Side chains at the interface between a minibinder and a glyoxalase-like enzyme

A phenylalanine on a strand of the target offers its aromatic ring to both a loop and a helix of a 67-residue minibinder. The target is a catechol 2,3-dioxygenase-like lactoylglutathione lyase family enzyme from Burkholderiaceae. None of these binders has been made or assayed, and all structures and binding effects are predictions.

Target sequence: MTDTHIMQTMKLNHLSFPSADTTATAQFFERYLGFRIAGRWEQSYIIKRQGFDVVIDHASDYRPEWPRNFHAGFELPTLEALQALYDTFRSEGVQLETGIFNNGRGSRFFCREPGGVMFELNTRSDAAPEYQGTFEE

Starting binder: MSRVLTLPREVGAEFARAGPSYEIAAQRAYEQYVAEGGTPEAKRKLEAVLEELRREIEEERRRARRR

Modelled complex:
Amino acid sequence: MTDTHIMQTMKLNHLSFPSADTTATAQFFERYLGFRIAGRWEQSYIIKRQGFDVVIDHASDYRPEWPRNFHAGFELPTLEALQALYDTFRSEGVQLETGIFNNGRGSRFFCREPGGVMFELNTRSDAAPEYQGTFEE
Amino acid sequence: MSRVLTLPREVGAEFARAGPSYEIAAQRAYEQYVAEGGTPEAKRKLEAVLEELRREIEEERRRARRR
């Protein structure tokens, strides 16, 4: 198959990052982000969702710090779904960096998992037309 | 029913173009302004935060060009 570009056959299949409290981090992903805890060692976890793994290792001798713009994002299909998740996070004491806002790219909010990694939760359901194609090929 | 709390479009877009950390900071300042009742004093505080963010953005751009 001479037309196949080898780089297009790669899959992004995991992310690994440290946490000072790996149990709290893994439970956050399981409780709120649809991951399943699939493996555990001493103070490390492998968690899985839809063909993507997160490996969470203990941060010994330090508390991890992240560059201020470092984050990952999850998209929900509607503003109603996003609002429901936000309300759950608020009522259950998840660290919220913002409320819900929309600067044109669709409604979103930012939060942190217990180990300090920032996450964006967003929807394109109310994005301006020029941003509806964001994340599409 | 929760409200979407959004800065005026042009202001929000300004900080969104500068990067997520500036967008988040501007949004938090706006939320505080609303929480304080939108008073003239709360507005002055908001404007001061936004101006400080603008200075930080400009300083970052100057450092990136300096070499």

That phenylalanine is F101. The binder's N-terminal loop runs beside target I100 to N102, while its second helix reaches from target R68 to E97 and T98. Each candidate is compared with the parent sequence, the best design up to that point.

What does P20->T do in the binder's second helix, where the proline rests against target N69 and H71? The candidate outperforms the start by a wide margin in silico and becomes the parent sequence. Threonine keeps both contacts and also reaches target F110, so better packing against that ring is a likely reason.

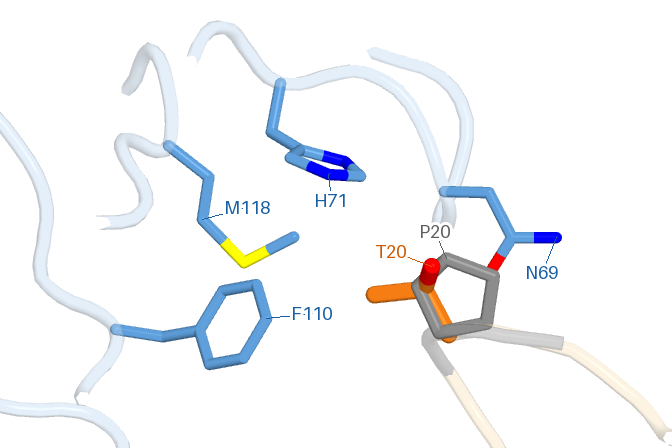
P20->T beside target N69, H71, F110 and M118, with the old side chain gray, the new one orange and target residues blue. These views use one predicted model apiece and draw its polar contacts as dashes; a bond that most other predictions lack is treated as absent in the text.

How about R9->L together with E31->L? Binder R9, in the first helix, has no consistent partner, while E31, in the second, lies against target T98 and hydrogen-bonds to the G99 backbone. The pair is predicted to destabilize the complex severely and is dropped. No reliable bound arrangement emerges. Leucine's side chain cannot make the bond to G99, which may contribute, but this candidate cannot separate the two substitutions.

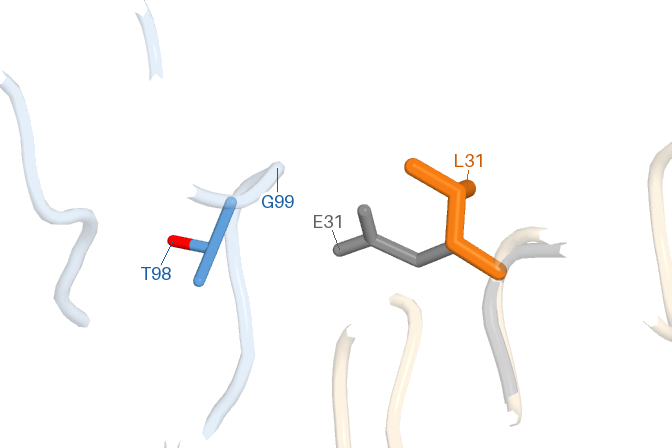
E31->L near target T98 and G99, with the variant laid onto the parent's pose.

What if binder G12, which grazes target N103 from the first helix, gains a side chain through G12->I? Predicted affinity is essentially unchanged, and glycine stays. Isoleucine settles against target F101 and N103, but the added contact brings no evident benefit.

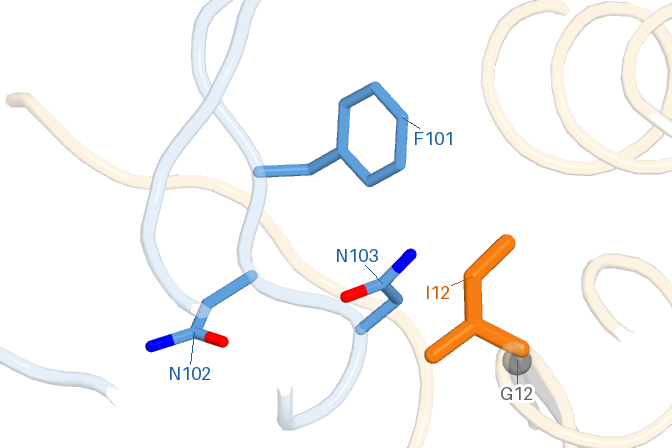
G12->I with target F101, N102 and N103.

Binder L5 shares a backbone-to-backbone hydrogen bond with target I100, so what follows from L5->N? It is expected to reduce affinity, and leucine is kept. Asparagine makes no lasting contact, and binder S2 loses its hydrogen bond to target D87. Although the bond to I100 uses only main-chain atoms, leucine may help hold the loop in a shape that allows it.

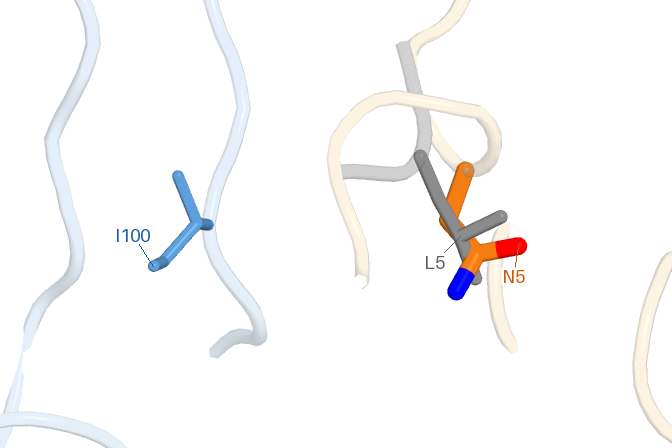
L5->N next to target I100.

Next door, binder V4 nestles against target I100 and F101. Does the extra carbon of V4->I matter? The candidate is about level with the parent sequence in silico and is not adopted. Isoleucine touches target L79 and I100, apparently trading one hydrophobic partner for another.

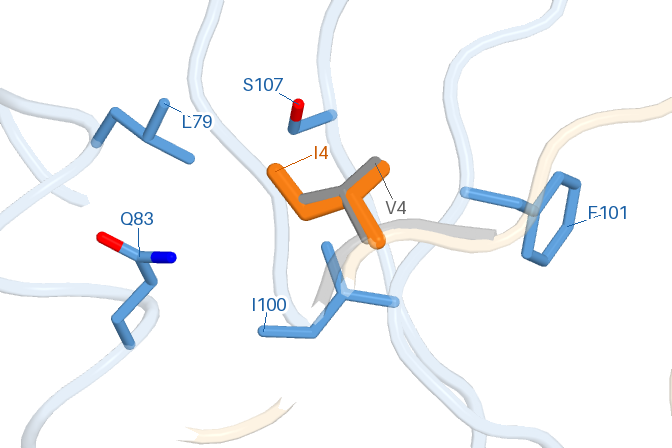
V4->I among target L79, Q83, I100, F101 and S107.

What happens when E31->D shortens the binder glutamate that meets target T98 and the G99 backbone? This underperforms in silico, so glutamate remains. Aspartate keeps the hydrogen bond but loses the packing on T98; binder I24 also loses its packing there, as does T20 on target N69. Since the charge is the same, side-chain length seems to matter.

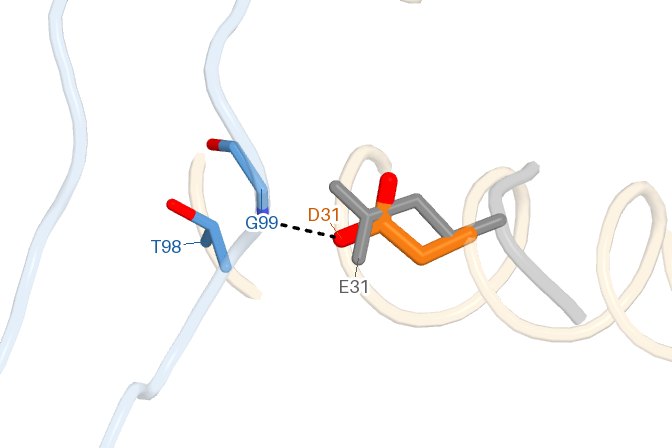
E31->D beside target T98 and G99.

And what of R9->S alone, at a binder position that has no regular contact in the parent sequence? Modelled stability hardly moves, and arginine is retained. Serine finds no partner either, though binder S2 adds a backbone hydrogen bond to target D87. This tolerance points toward E31->L as the trouble in the earlier pair, with the caution that serine is not leucine.

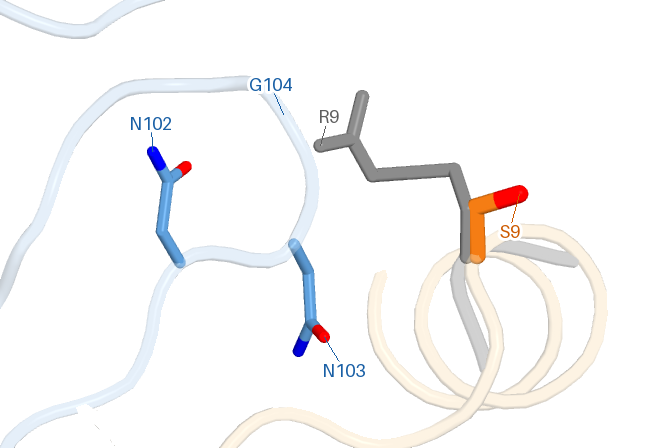
R9->S near target N102, N103 and G104.

How does E31->M fare, putting a long, uncharged side chain where the binder's glutamate engages target T98 and G99? A large loss of affinity is predicted, and the candidate is set aside. Methionine still lies against T98, but the G99 bond is gone and the binder shifts. Its loop loses the S2 bond to target D87, along with the V4 packing and L5 backbone bond at target I100. The bond to G99 plausibly helps keep the whole binder in register.

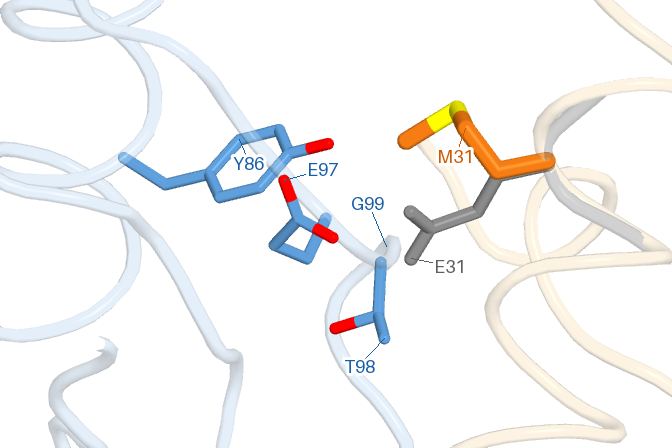
E31->M with target Y86, E97, T98 and G99, the old binder laid onto the new pose.

Back in the binder's loop, T6 hydrogen-bonds to the backbone of target N102. What would you expect from T6->K? It is predicted to destabilize the complex and is not carried forward. Lysine forms no persistent contact, probably because its long, flexible chain cannot stand in for a hydroxyl held close to the backbone.

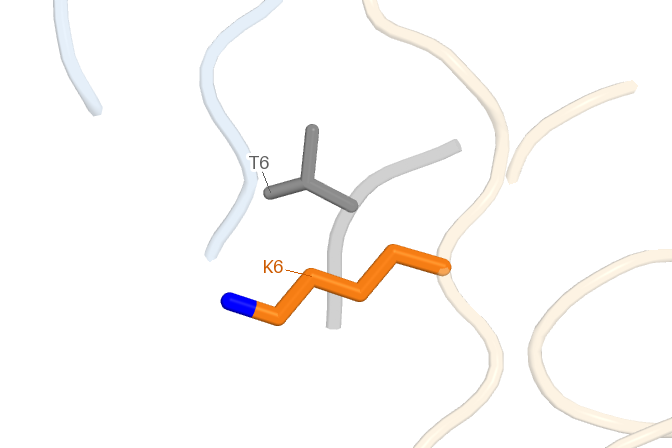
T6->K, with the old binder laid onto the new pose and no target residue near enough to draw.

What comes of combining A13->E with S21->A? Binder A13, in the first helix, has no stable contact, whereas S21, in the second, hydrogen-bonds to target R68 and N69 and leans on R68. Together the substitutions are expected to enhance affinity, and both enter the parent sequence. E13 only brushes target N103. A21 gives up the serine's side-chain bonds but keeps the R68 packing and a backbone bond to N69. These contacts do not explain the gain; alanine's preference for helices might help, but neither substitution can be credited alone.

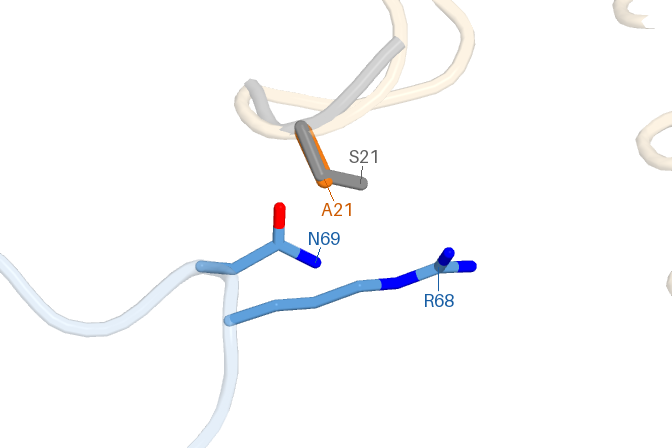
S21->A beside target R68 and N69.

What if T6->S removes a methyl group from the binder residue bonded to the target's N102 backbone? The candidate outperforms the parent sequence in silico and takes its place. Serine preserves the hydrogen bond, and binder R9 now rests on target G104. The smaller residue may let the loop and first helix settle closer while supplying the hydroxyl that lysine lacks.

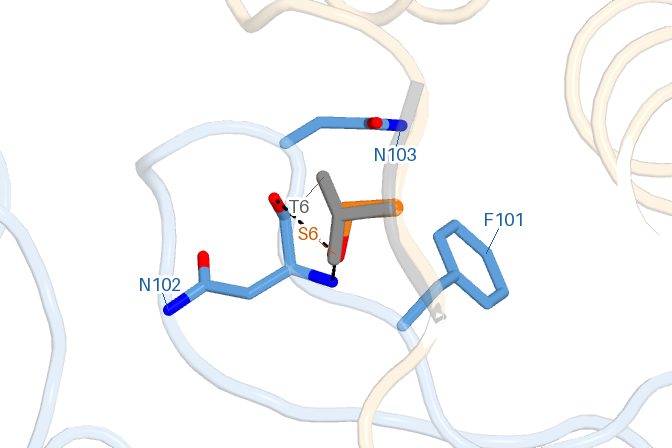
T6->S with target F101, N102 and N103.

Binder R28, in the second helix, lies along target E97, forms a salt bridge with it and hydrogen-bonds to its backbone. Where does R28->M leave the design? Computed affinity falls, so arginine stays. Methionine merely skims target E97 and T98, and binder T20 loses its packing and backbone bond at target N69, although S2 gains a backbone bond to target Q83. Losing the charged grip on E97 is the likely cost.

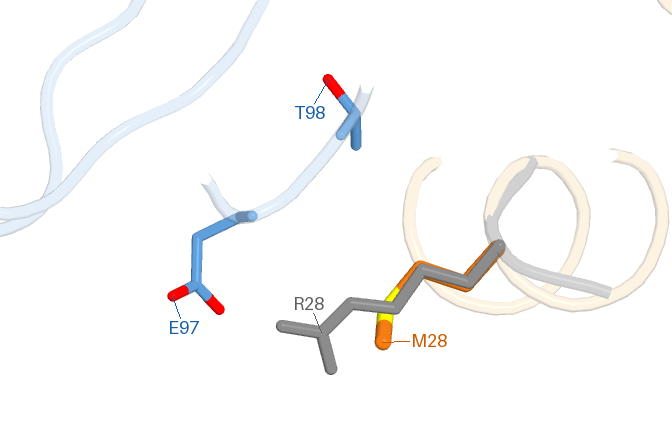
R28->M near target E97 and T98.

What does an amide do at the binder's contact with target T98 and G99, as in E31->N? This candidate underperforms badly in silico and is discarded. Asparagine makes only glancing contact with G99. Being both shorter than glutamate and neutral, it seems unable to maintain either the packing or the hydrogen bond.

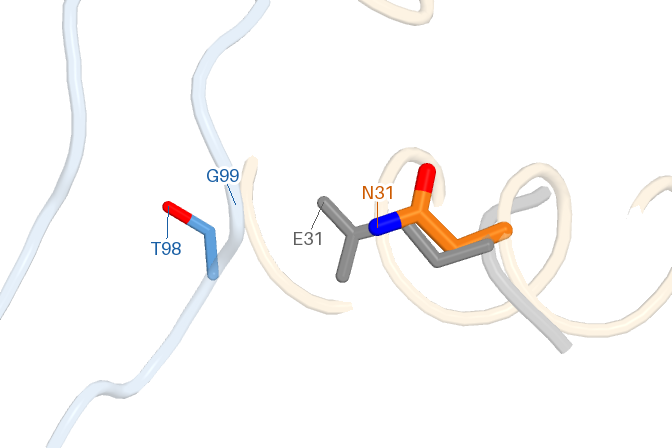
E31->N beside target T98 and G99.

How does R28->S compare, with a small polar residue replacing the binder arginine paired with target E97? The complex is predicted to be less stable, and the parent sequence stands. Serine still bonds to the E97 backbone but offers neither the salt bridge nor the packing. Taken with methionine, this suggests that arginine's combination of reach and charge is what counts.

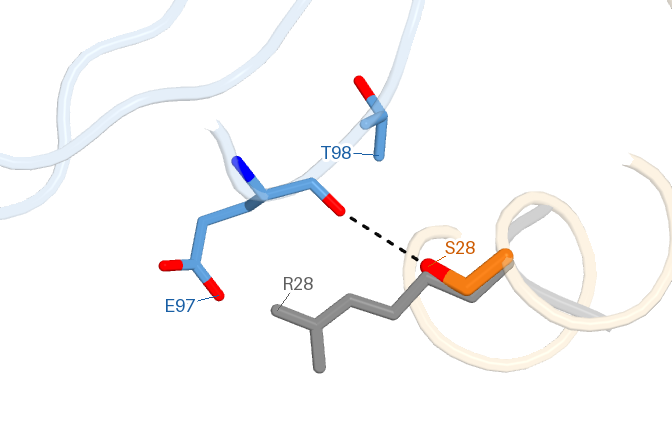
R28->S with target E97 and T98.

From the first helix, binder A16 lightly touches target N103 and R105. What does a negative charge, A16->D, bring? Expected affinity stays about the same, and alanine is kept. Aspartate forms a salt bridge with R105, while binder E23 loses its hydrogen bond to N103 and gains contact with target F110. The gains and the loss may cancel.

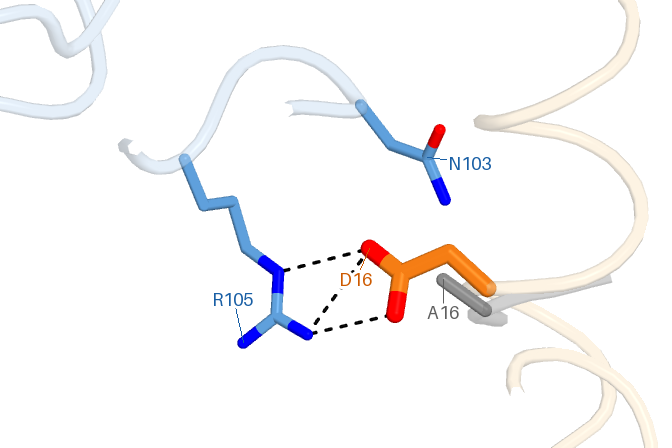
A16->D near target N103 and R105.

Binder E23 itself, in the second helix, sits against target F101, hydrogen-bonds to N103 and forms a salt bridge with R105. What is the effect of E23->I? The two designs perform comparably in silico, so glutamate remains. Isoleucine retains only the F101 contact, but binder E13 picks up a salt bridge to R105, which may compensate.

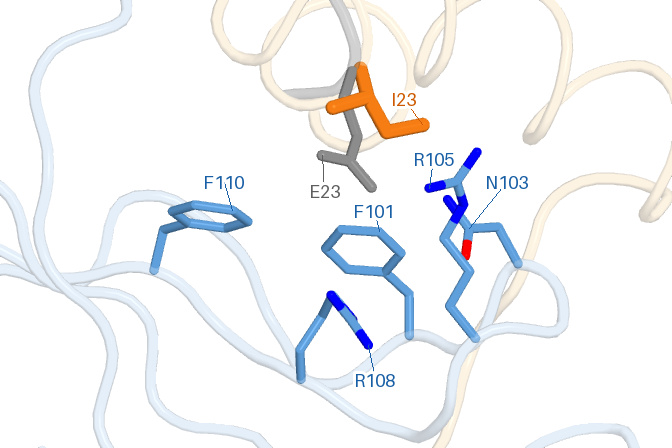
E23->I among target F101, N103, R105, R108 and F110.

The best design overall carries T6->S, A13->E, P20->T and S21->A. It far outperforms the start in silico, and its interface is modelled with confidence.

Final binder: MSRVLSLPREVGEEFARAGTAYEIAAQRAYEQYVAEGGTPEAKRKLEAVLEELRREIEEERRRARRR

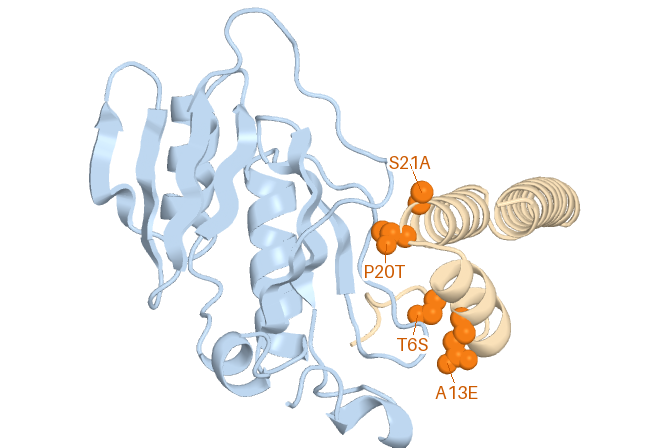
The final complex, with the target pale blue, the binder pale orange and side chains that differ from the start as orange spheres.

What, then, does this target want from a binder? In the binder's loop, the predictions favor a branched hydrophobic residue at position 4 against target I100, leucine at 5 where the backbones pair, and a small hydroxyl at 6, preferably serine, for the target's N102 backbone.

In the second helix they favor threonine at 20 against target H71 and F110, arginine at 28 for target E97, and especially glutamate at 31, which reaches both target T98 and the G99 backbone. Alanine at 21 is supported only in company with glutamate at 13. Binder I24 and Q27, never varied, cover the target patch formed by T98, F101, F110 and M118.

The predictions argue against asparagine at binder position 5, lysine at 6, removing the charge at 28, and shortening or neutralizing 31. Extra bulk at 12 or a new salt bridge from 16 leaves predicted affinity much as it is, so an added contact does not by itself make a better design.